# Antibody substitutions against a DUF1488 domain-containing protein

The target is a bacterial DUF1488 domain-containing protein: MIEFPNHSRSYDQTRRAVRFWGYDSAIEASFFVTEGALKRLQSDAYLDEPGLLHAFDANRDRICAAAARVYVRGSRGSYDLVAANF

The starting antibody Fv, numbered sequentially along each chain (H: for heavy, L: for light; target residues have no prefix): VH: EVTLKESGPALVKPTQTLTLTCTFSGFGSSVAEQEVGWIRQPPGKALEWLANIFSSDYQSYNPSLKNRLTISKDTSKNQVVLTMTNMDPVDTATYYCARADLNYFDVWGQGTMVTVSS VL: DIQMTQSPSSLSASVGDRVTITCLASEDINGWLAWYQQKPGKAPKLLIYTASKLESGVPSRFSGSGSGTDYTLTISSLQPEDFATYYCQQGWGNPLTFGGGTKVEIK

Here is the predicted structure of the unmutated complex.
């Protein structure tokens, strides 16, 4: 079962997404939540880096739940979360 | 071409804290983006994994040793540091640092022998 | 902990022989297995990752196979430089664990 004990996150300007990490036993997986998904989660979000990080922090539980639904154990090292995942 | 080199004391007395440093060098070798682990090997025995530090700076430890281990990065020196408290003669081993990729260790240091003795 | 049981613990073979080393995991590791070669006084060297993928620069006589709990390293034609100890390692569960090793001696 994937868990999200690492509360760090970062903005990836190239992807226009917020990166965060999940842990399944020894495996670290990267997740990217897009600005479109963040705007859907927080309709008043500013779309700059501080705004997107704030939208992420305010909606972290829902974002981690969506990440857990798309995670496939042993499948790959990174995952995208788009508006359709919410 | 990334290379790793371990450094630290060759001899440690029982109960002391061991500090080992892994220094990255070579083109494209920034430790800030690397996953790094420590593995030890007692003389004539099998390999034992100690700890990893991920590219995220999140740490994973061998549960049997977790209370004795700390792993960290010093990005200004391009180093990874391992400390191990309360050393005992059974901890005598060659200590390796290695770069990880999805928990496979693709580049190893040469190792440093640590003897724990009075 | 996921225990990795290698067999045999040692073997002797002639140059040109096909050598097979097995690694049994105590639970399903979903192909998250690596093989390492270690020569006396040297650090381990990665040969195979993800059960079957050959690391760059490793001779094609080395191959890996297996799934679930059962994994195999094969050397199709043993060479004098293949005298070494071989370790399997699972990357699936915490802690990461290694097998006990297989020492290959050249006759």
């Amino acid at each position: 079962m994937i868990e999200f004990p690492n509360h760090s996150r970062s903005y990836d300007q190239t992807r226009r997404a917020v990166r965060f990490w999940g842990y399944d036993s020894a495996i670290e997986a990267s997740f990217f939540v897009t600005e479109g998904a963040l705007k859907r989660l927080q309709s008043d979000a500013y779309l700059d880096e501080p705004g997107l990080l704030h939208a992420f922090d305010a909606n972290r539980d829902r974002i981690c739940a969506a990440a857990a639904r798309v995670y496939v154990r042993g499948s790959r090292g990174s995952y995208d979360l788009v508006a359709a995942n919410f | 071409e990334v290379t790793l080199k371990e450094s630290g004391p060759a001899l440690v007395k029982p109960t002391q804290t061991l500090t080992l440093t892994c220094t990255f060098s070579g083109f494209g070798s920034s430790v800030a983006e690397q996953e790094v682990g420590w593995i030890r090997q007692p003389p004539g025995k099998a390999l034992e994994w100690l700890a990893n530090i991920f590219s995220s700076d999140y740490q994973s430890y061998n549960p049997s040793l977790k209370n004795r281990l700390t792993i960290s990065k010093d990005t200004s020196k391009n180093q990874v540091v391992l400390t191990m408290t309360n050393m005992d003669p059974v901890d005598t081993a060659t200590y390796y640092c290695a770069r990880a990729d999805l928990n496979y260790f693709d580049v190893w240091g040469q190792g440093t022998m640590v003897t724990v003795s009075s | 902990d996921i225990q990795m049981t290698q067999s045999p613990s040692s073997l002797s073979a002639s140059v040109g022989d096909r050598v097979t080393i097995t690694c049994l995991a105590s639970e399903d590791i979903n192909g998250w297995l690596a093989w390492y070669q270690q020569k006396p006084g040297k650090a381990p060297k990665l040969l195979i990752y993800t059960a079957s993928k050959l690391e760059s620069g490793v001779p094609s006589r080395f191959s890996g196979s297996g799934s679930g709990t059962d994994y195999t390293l094969t050397i199709s034609s043993l060479q004098p430089e293949d005298f070494a100890t071989y370790y399997c390692q699972q990357g699936w569960g915490n802690p990461l664990t290694f097998g006990g090793g297989t020492k290959v001696e050249i006759k």

Nothing here is measured in an experiment: structures and binding effects alike are computed predictions.

## The loops around target Tyr23 to Glu28

True or false: isoleucine in place of L:Gly93 would cost the antibody some of its binding. True, and the predicted loss is large. This CDR-L3 glycine only grazes target Ser25 and Ala26, and with isoleucine there is no reliable model of the complex. The position may lack room for a bulky side chain, or the loop may need a backbone shape that glycine allows. The starting design remains the baseline, the best design so far against which each mutant is compared.

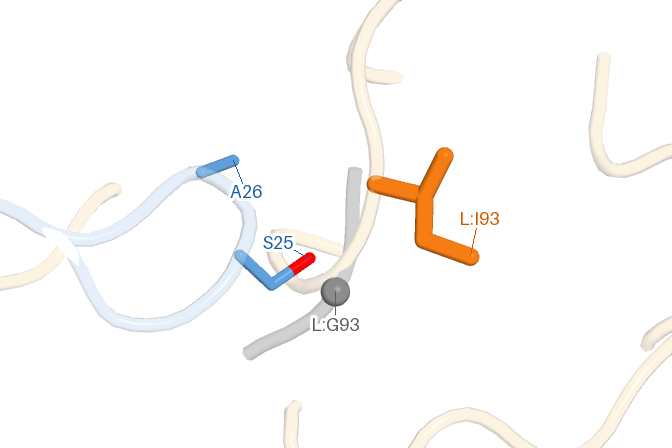
Isoleucine in place of L:Gly93, with the old residue gray, the new one orange, and target Ser25 and Ala26 blue. Throughout, dashed lines are the polar contacts of just the one model drawn; the description keeps to bonds found in a majority of the models.

Could arginine in place of both H:Ser56 and L:Gly93 give a tighter hold on the target? No, the predicted hold is far looser. In the baseline, H:Ser56 of CDR-H2 rests against target Trp21 and hydrogen-bonds to Tyr23 and Glu28. The mutant cannot be placed with confidence. Long, charged side chains could crowd either site, but the two effects cannot be separated.

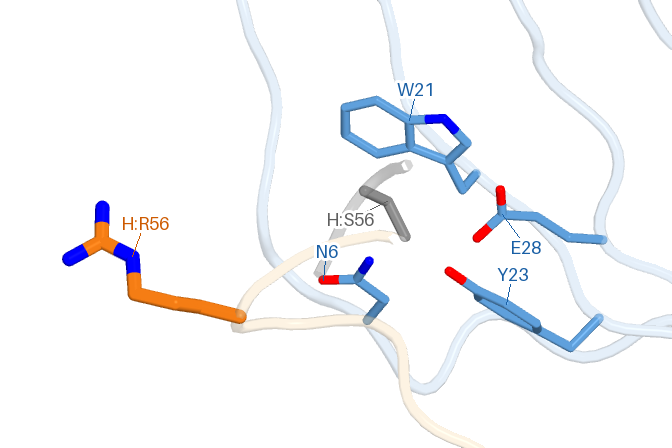
Arginine in place of H:Ser56, laid onto the baseline pose near target Trp21, Tyr23 and Glu28.

Does glycine in place of H:Ser55 make this antibody a weaker binder? Yes, it is predicted to be much weaker. This CDR-H2 serine only brushes target Glu28, so its contacts do not explain why the mutant has no dependable pose. One possibility is that glycine loosens the loop that presents H:Phe54 and H:Ser56.

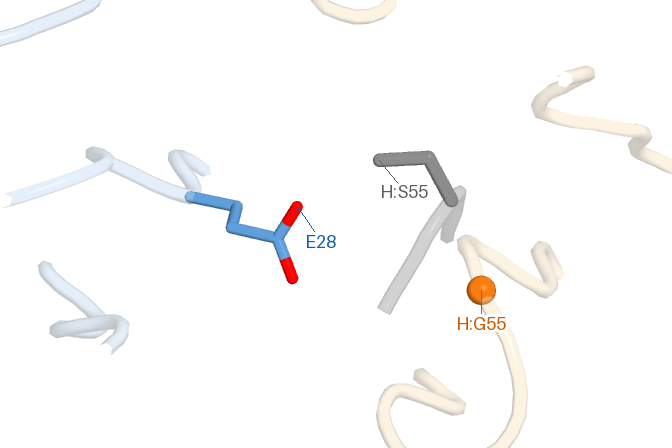
Glycine in place of H:Ser55, laid onto the baseline pose beside target Glu28.

Is the mutant with histidine in place of H:Asn103 and tryptophan in place of L:Leu96 worse at binding than the baseline? Yes, far worse in the prediction. H:Asn103 of CDR-H3 hydrogen-bonds to the backbone of target Ala26, which L:Leu96 of CDR-L3 touches lightly. No convincing complex emerges. Two rings may overfill the space around Ala26, though neither can be blamed individually.

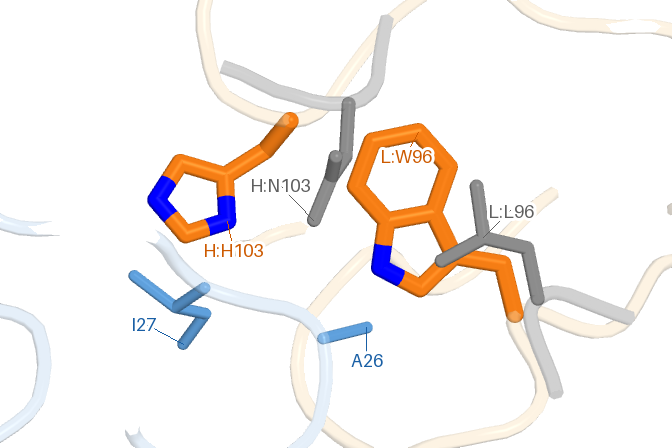
Histidine in place of H:Asn103 and tryptophan in place of L:Leu96, near target Ala26 and Ile27.

Does aspartate in place of L:Trp92 cost us anything in binding? Yes, predicted binding falls. The CDR-L3 tryptophan lies against target Ile27, Arg73 and Gly74, whereas aspartate makes a salt bridge with Arg73 and a backbone hydrogen bond to Ser25. Contacts appear elsewhere, including a salt bridge from H:Asp101 to Arg76, but L:Asn94 lets go of Ser25 and Ala26. The new charge pairs apparently do not make up for a broad aromatic surface.

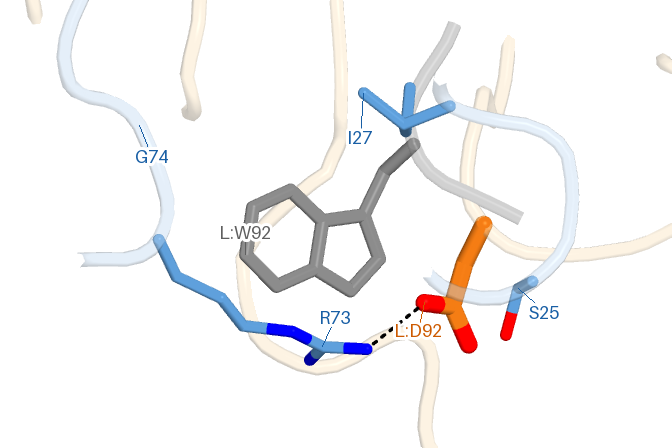
Aspartate in place of L:Trp92, with target Ser25, Ile27, Arg73 and Gly74.

If the baseline acquires tyrosine in place of H:Asn103, which way would binding move? Sharply downward, the prediction says. The asparagine's hydrogen bond to the target Ala26 backbone is given up, and the mutant's position on the target is uncertain. As with the histidine mutant, this suggests a site that suits a compact amide better than a ring.

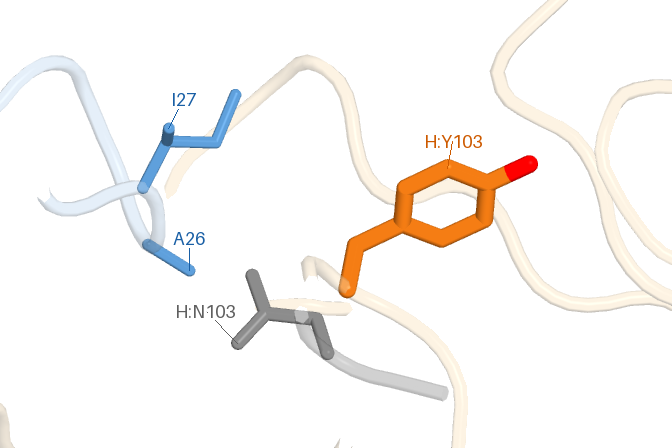
Tyrosine in place of H:Asn103, beside target Ala26 and Ile27.

True or false: asparagine in place of H:Ser56 would cost some binding. True, the computed loss is large. Asparagine is polar too, yet no trustworthy pose shows it taking over serine's bonds to target Tyr23 and Glu28. Polarity alone seems insufficient: the space beside Trp21 probably calls for serine's small size and short reach.

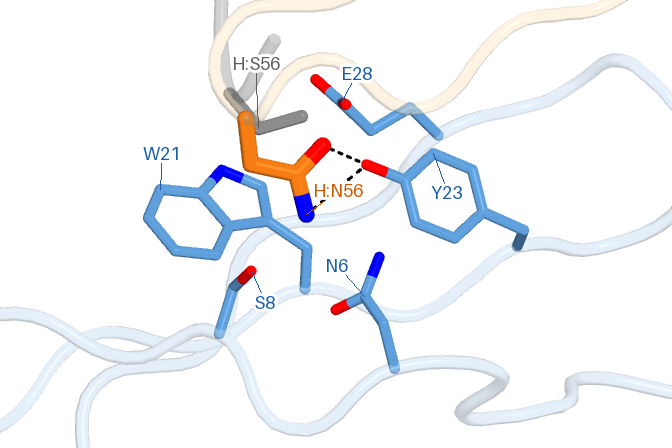
Asparagine in place of H:Ser56, with target Asn6, Ser8, Trp21, Tyr23 and Glu28.

## CDR-H3 and target Arg76

Could glutamine in place of H:Leu102 give the antibody a tighter hold? Yes, a tighter hold is predicted. Leucine has no consistent contact with the target, while glutamine settles against Arg76 in a target loop. H:Tyr104 also meets Arg76, and the L:Trp92 backbone gains a hydrogen bond to Arg73. A polar side chain plausibly suits this arginine-bearing loop better than a hydrocarbon one. This mutant becomes the baseline.

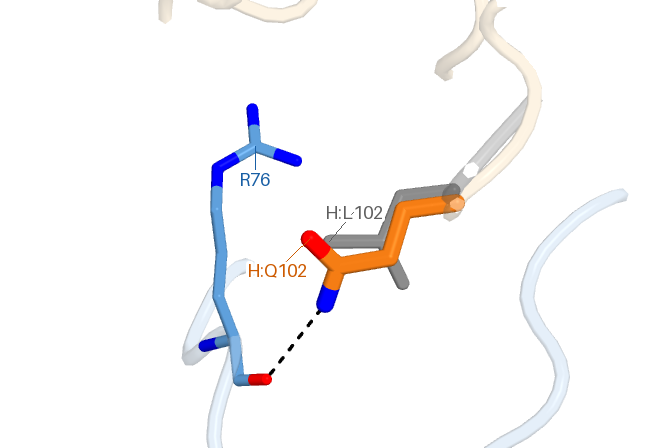
Glutamine in place of H:Leu102, next to target Arg76.

## CDR-H2 and the target strands

Does tyrosine in place of H:Phe54 make the antibody a weaker binder? Yes, modelled binding is far weaker. Both rings sit against target Tyr23 and Glu28, and tyrosine even adds a hydrogen bond to the Ala26 backbone. However, H:Tyr104 and L:Trp32 both lose their packing with Arg76. Accommodating the hydroxyl may shift the antibody, so that a local gain costs contacts elsewhere.

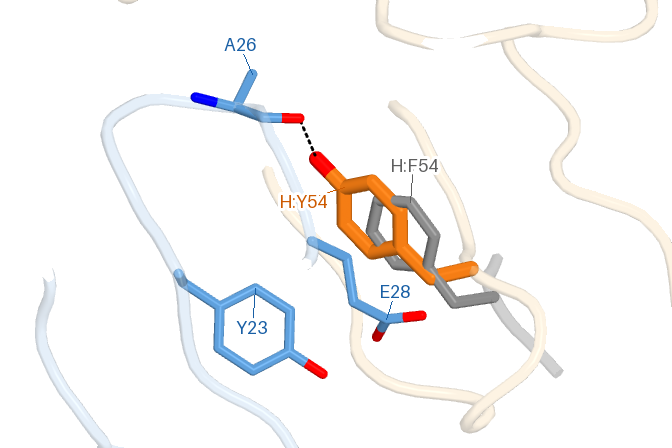
Tyrosine in place of H:Phe54, with target Tyr23, Ala26 and Glu28.

Is the mutant with tyrosine in place of H:Phe54 and leucine in place of L:Gly93 worse at binding than the baseline? Yes, it is predicted to be far worse. The phenylalanine's packing with target Tyr23 and Glu28 and the glycine's light touch on Ser25 and Ala26 give way to an unresolved complex. Tyrosine alone still has a defined pose, so leucine probably adds a problem of its own, in keeping with the other replacements of this glycine.

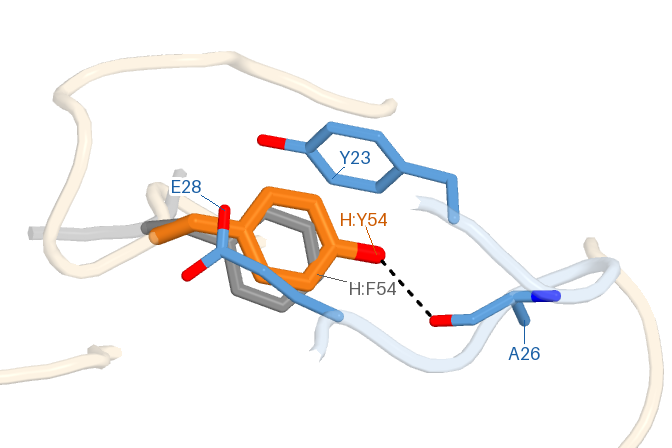
Tyrosine in place of H:Phe54 in the double mutant, near target Tyr23, Ala26 and Glu28.

Do valine in place of H:Ser56 and alanine in place of L:Leu96 cost us anything? Yes, a great deal of predicted binding is lost. Valine lacks the hydroxyl that bonds to target Tyr23 and Glu28, and alanine shortens a side chain that only just reaches Ala26. The mutant has no reliable placement, and either substitution could contribute.

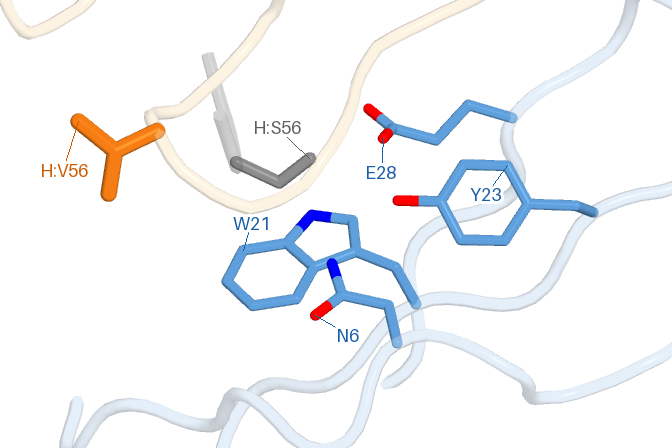
Valine in place of H:Ser56, laid onto the baseline pose near target Trp21, Tyr23 and Glu28.

Suppose the baseline acquires isoleucine in place of H:Ser56: where would binding go? Steeply downward, by prediction. Isoleucine removes the hydrogen-bonding partner of target Tyr23 and Glu28 and brings extra bulk to the site beside Trp21. Again no credible complex results. Polar and nonpolar replacements both fare badly here, which points to a need for serine itself.

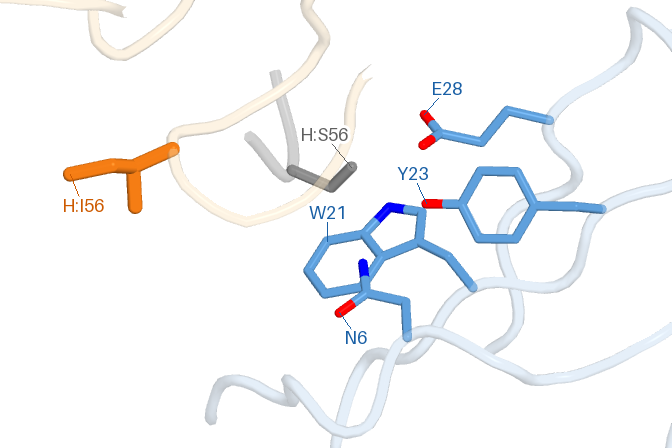
Isoleucine in place of H:Ser56, laid onto the baseline pose near target Trp21, Tyr23 and Glu28.

True or false: threonine in place of H:Tyr58 would cost some binding. False, the antibody gains predicted binding. Tyrosine leans on target Pro5, Asn6 and Tyr23, while threonine merely skims Asn6, Tyr23 and Glu28. H:Ser55 now hydrogen-bonds to Trp21 and, through its backbone, to Glu28, so the smaller residue may let CDR-H2 seat better.

There are costs: H:Phe54 loses its packing with Tyr23, H:Gln102 and H:Tyr104 each lose a contact with Arg76, and H:Glu33 approaches the like-charged Asp12. Even so, H:Thr58 joins H:Gln102 in the baseline.

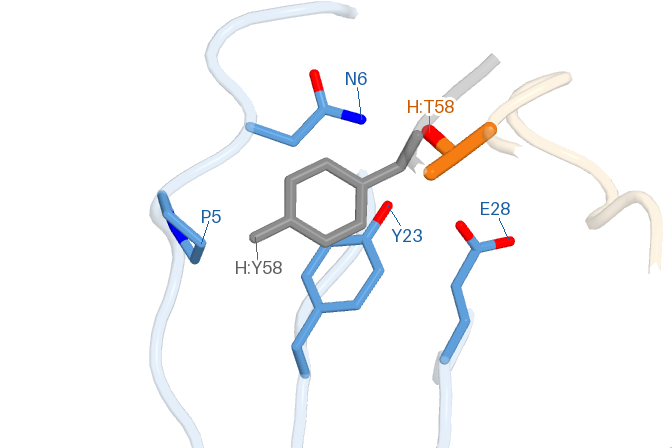
Threonine in place of H:Tyr58, with target Pro5, Asn6, Tyr23 and Glu28.

## The light chain and target Arg73

Could valine in place of L:Trp32, together with proline in place of L:Gly91, tighten the hold? Yes, the computed hold is tighter. The CDR-L1 tryptophan covers target Ile27, Arg73 and Gly74, of which valine keeps only Arg73. In CDR-L3, proline touches Ala26 and Ile27 as lightly as glycine does.

Elsewhere, H:Gln102 and H:Tyr104 pack against Arg76, and H:Gln102 trades a hydrogen bond to the Ser75 backbone for one to Tyr79. L:Lys53 loses its bond to Gly74, and L:Trp92 leaves Ile27. Less bulk or a stiffer loop may help CDR-H3 settle, but neither substitution is tested alone. Both enter the baseline.

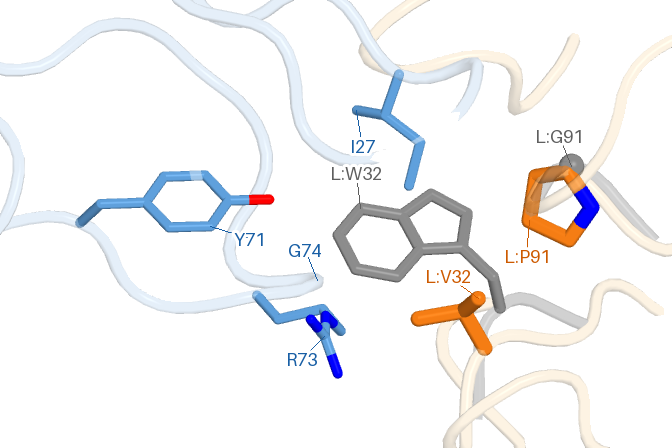
Valine in place of L:Trp32 and proline in place of L:Gly91, with target Ile27, Tyr71, Arg73 and Gly74.

Does phenylalanine in place of L:Trp92 make a weaker binder? No, predicted binding is about the same. Phenylalanine gives up packing with target Asp24 but keeps it with Ser25 and Arg73, along with the backbone's hydrogen bonds to Ser25 and Ala26. Taken with the aspartate mutant on an earlier baseline, this suggests that an aromatic ring matters more than its size. The baseline keeps tryptophan.

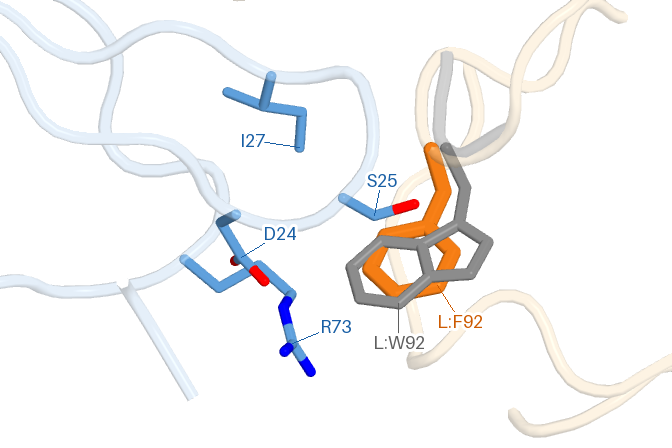
Phenylalanine in place of L:Trp92, with target Asp24, Ser25, Ile27 and Arg73.

## The surface around target Arg19

Is the mutant with aspartate in place of H:Ser55 and glutamate in place of L:Thr50 worse at binding than the baseline? Yes, it is predicted to be worse. H:Ser55 by now hydrogen-bonds to target Arg19, Trp21, Glu28 and Ser30. Aspartate keeps much of this network and forms a salt bridge with Arg19, but sets a negative charge beside Glu28.

In CDR-L2, glutamate stays against Gly74 and bonds to the backbone of Ser75 instead of Gly74, while H:Gln102 loses its packing with Arg76. Repulsion from Glu28 is a plausible cause, though the light-chain substitution may matter as much.

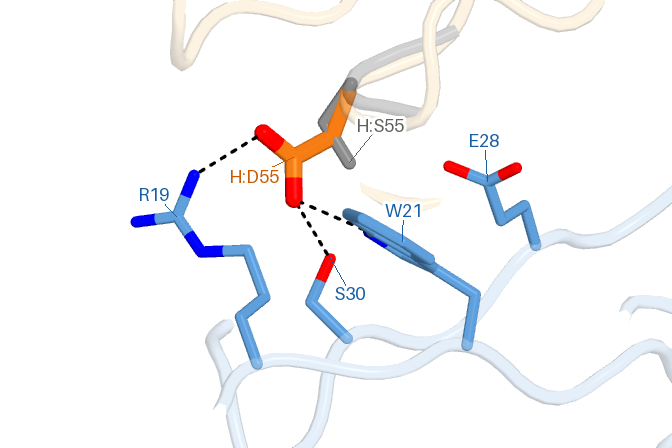
Aspartate in place of H:Ser55, among target Arg19, Trp21, Glu28 and Ser30.

Does aspartate in place of H:Glu33 cost us anything? No, computed binding holds roughly level. The CDR-H1 glutamate lies near the negative charge of target Asp12, whereas the shorter aspartate forms a salt bridge with Arg19. The exchange looks favorable, and the contacts do not explain the lack of a gain. The baseline keeps glutamate.

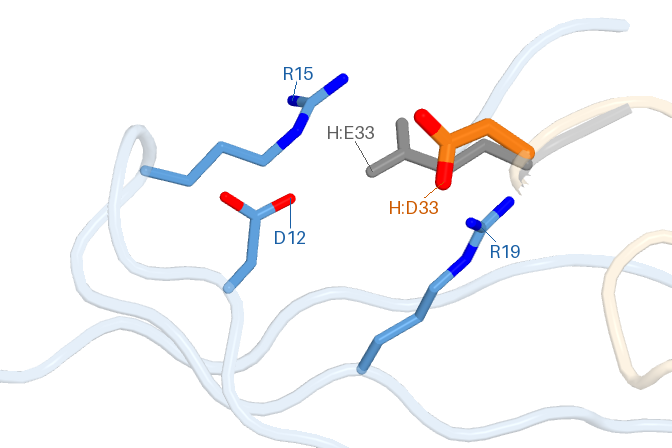
Aspartate in place of H:Glu33, with target Asp12, Arg15 and Arg19.

If the baseline acquires asparagine in place of H:Ser55, which way would binding move? Probably nowhere, as the prediction stays about flat. Asparagine keeps the hydrogen bond to target Trp21 and the backbone bond to Glu28. Its packing against Arg19 and Trp21 may offset the loss of serine's other bonds. The baseline is unchanged.

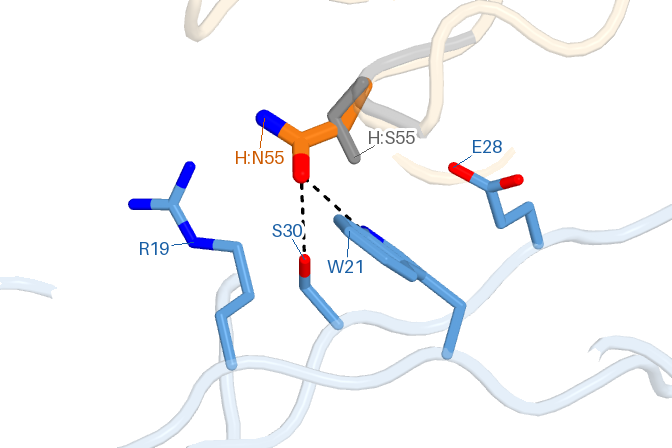
Asparagine in place of H:Ser55, among target Arg19, Trp21, Glu28 and Ser30.

## The whole interface

The best design of the series carries H:Thr58, H:Gln102, L:Val32 and L:Pro91. It is predicted to bind far better than the start, and its interface is modelled with confidence.

Its sequence: VH: EVTLKESGPALVKPTQTLTLTCTFSGFGSSVAEQEVGWIRQPPGKALEWLANIFSSDTQSYNPSLKNRLTISKDTSKNQVVLTMTNMDPVDTATYYCARADQNYFDVWGQGTMVTVSS VL: DIQMTQSPSSLSASVGDRVTITCLASEDINGVLAWYQQKPGKAPKLLIYTASKLESGVPSRFSGSGSGTDYTLTISSLQPEDFATYYCQQPWGNPLTFGGGTKVEIK

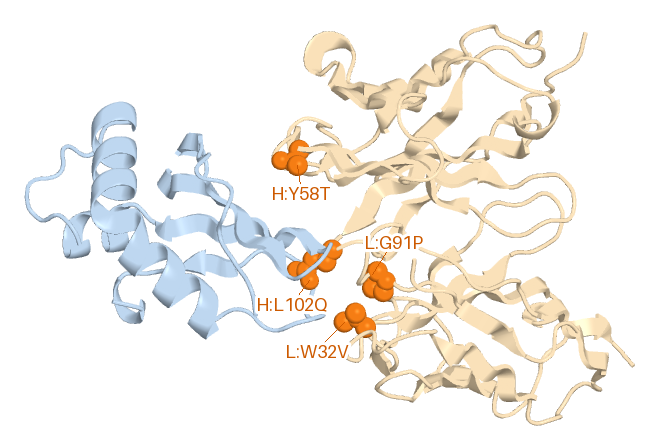
The final complex, with the target pale blue, the antibody pale orange and the side chains that differ from the start as orange spheres.

The predictions favor a binder that meets target Arg19, Trp21, Tyr23, Glu28 and Ser30 with small, neutral hydrogen-bonding side chains: serine at H:56 and serine or asparagine at H:55. Beside them, they prefer phenylalanine at H:54 and threonine at H:58 to tyrosine at either. Around target Ser25 and Ala26, they favor H:Asn103, L:Gly93 and an aromatic ring at L:92, which also reaches Arg73. L:Val32 and L:Pro91 are supported only as a pair. Target Arg76 is held by packing from H:Gln102, H:Tyr104 and L:Tyr49 and by salt bridges from H:Asp101, H:Asp106 and L:Glu55, although only H:102 is varied among these.

The predictions argue against bulk at H:56 or L:93, a ring at H:103, glycine at H:55 and aspartate at L:92. They favor an added hydrogen bond or salt bridge only as part of a better fit across the whole interface.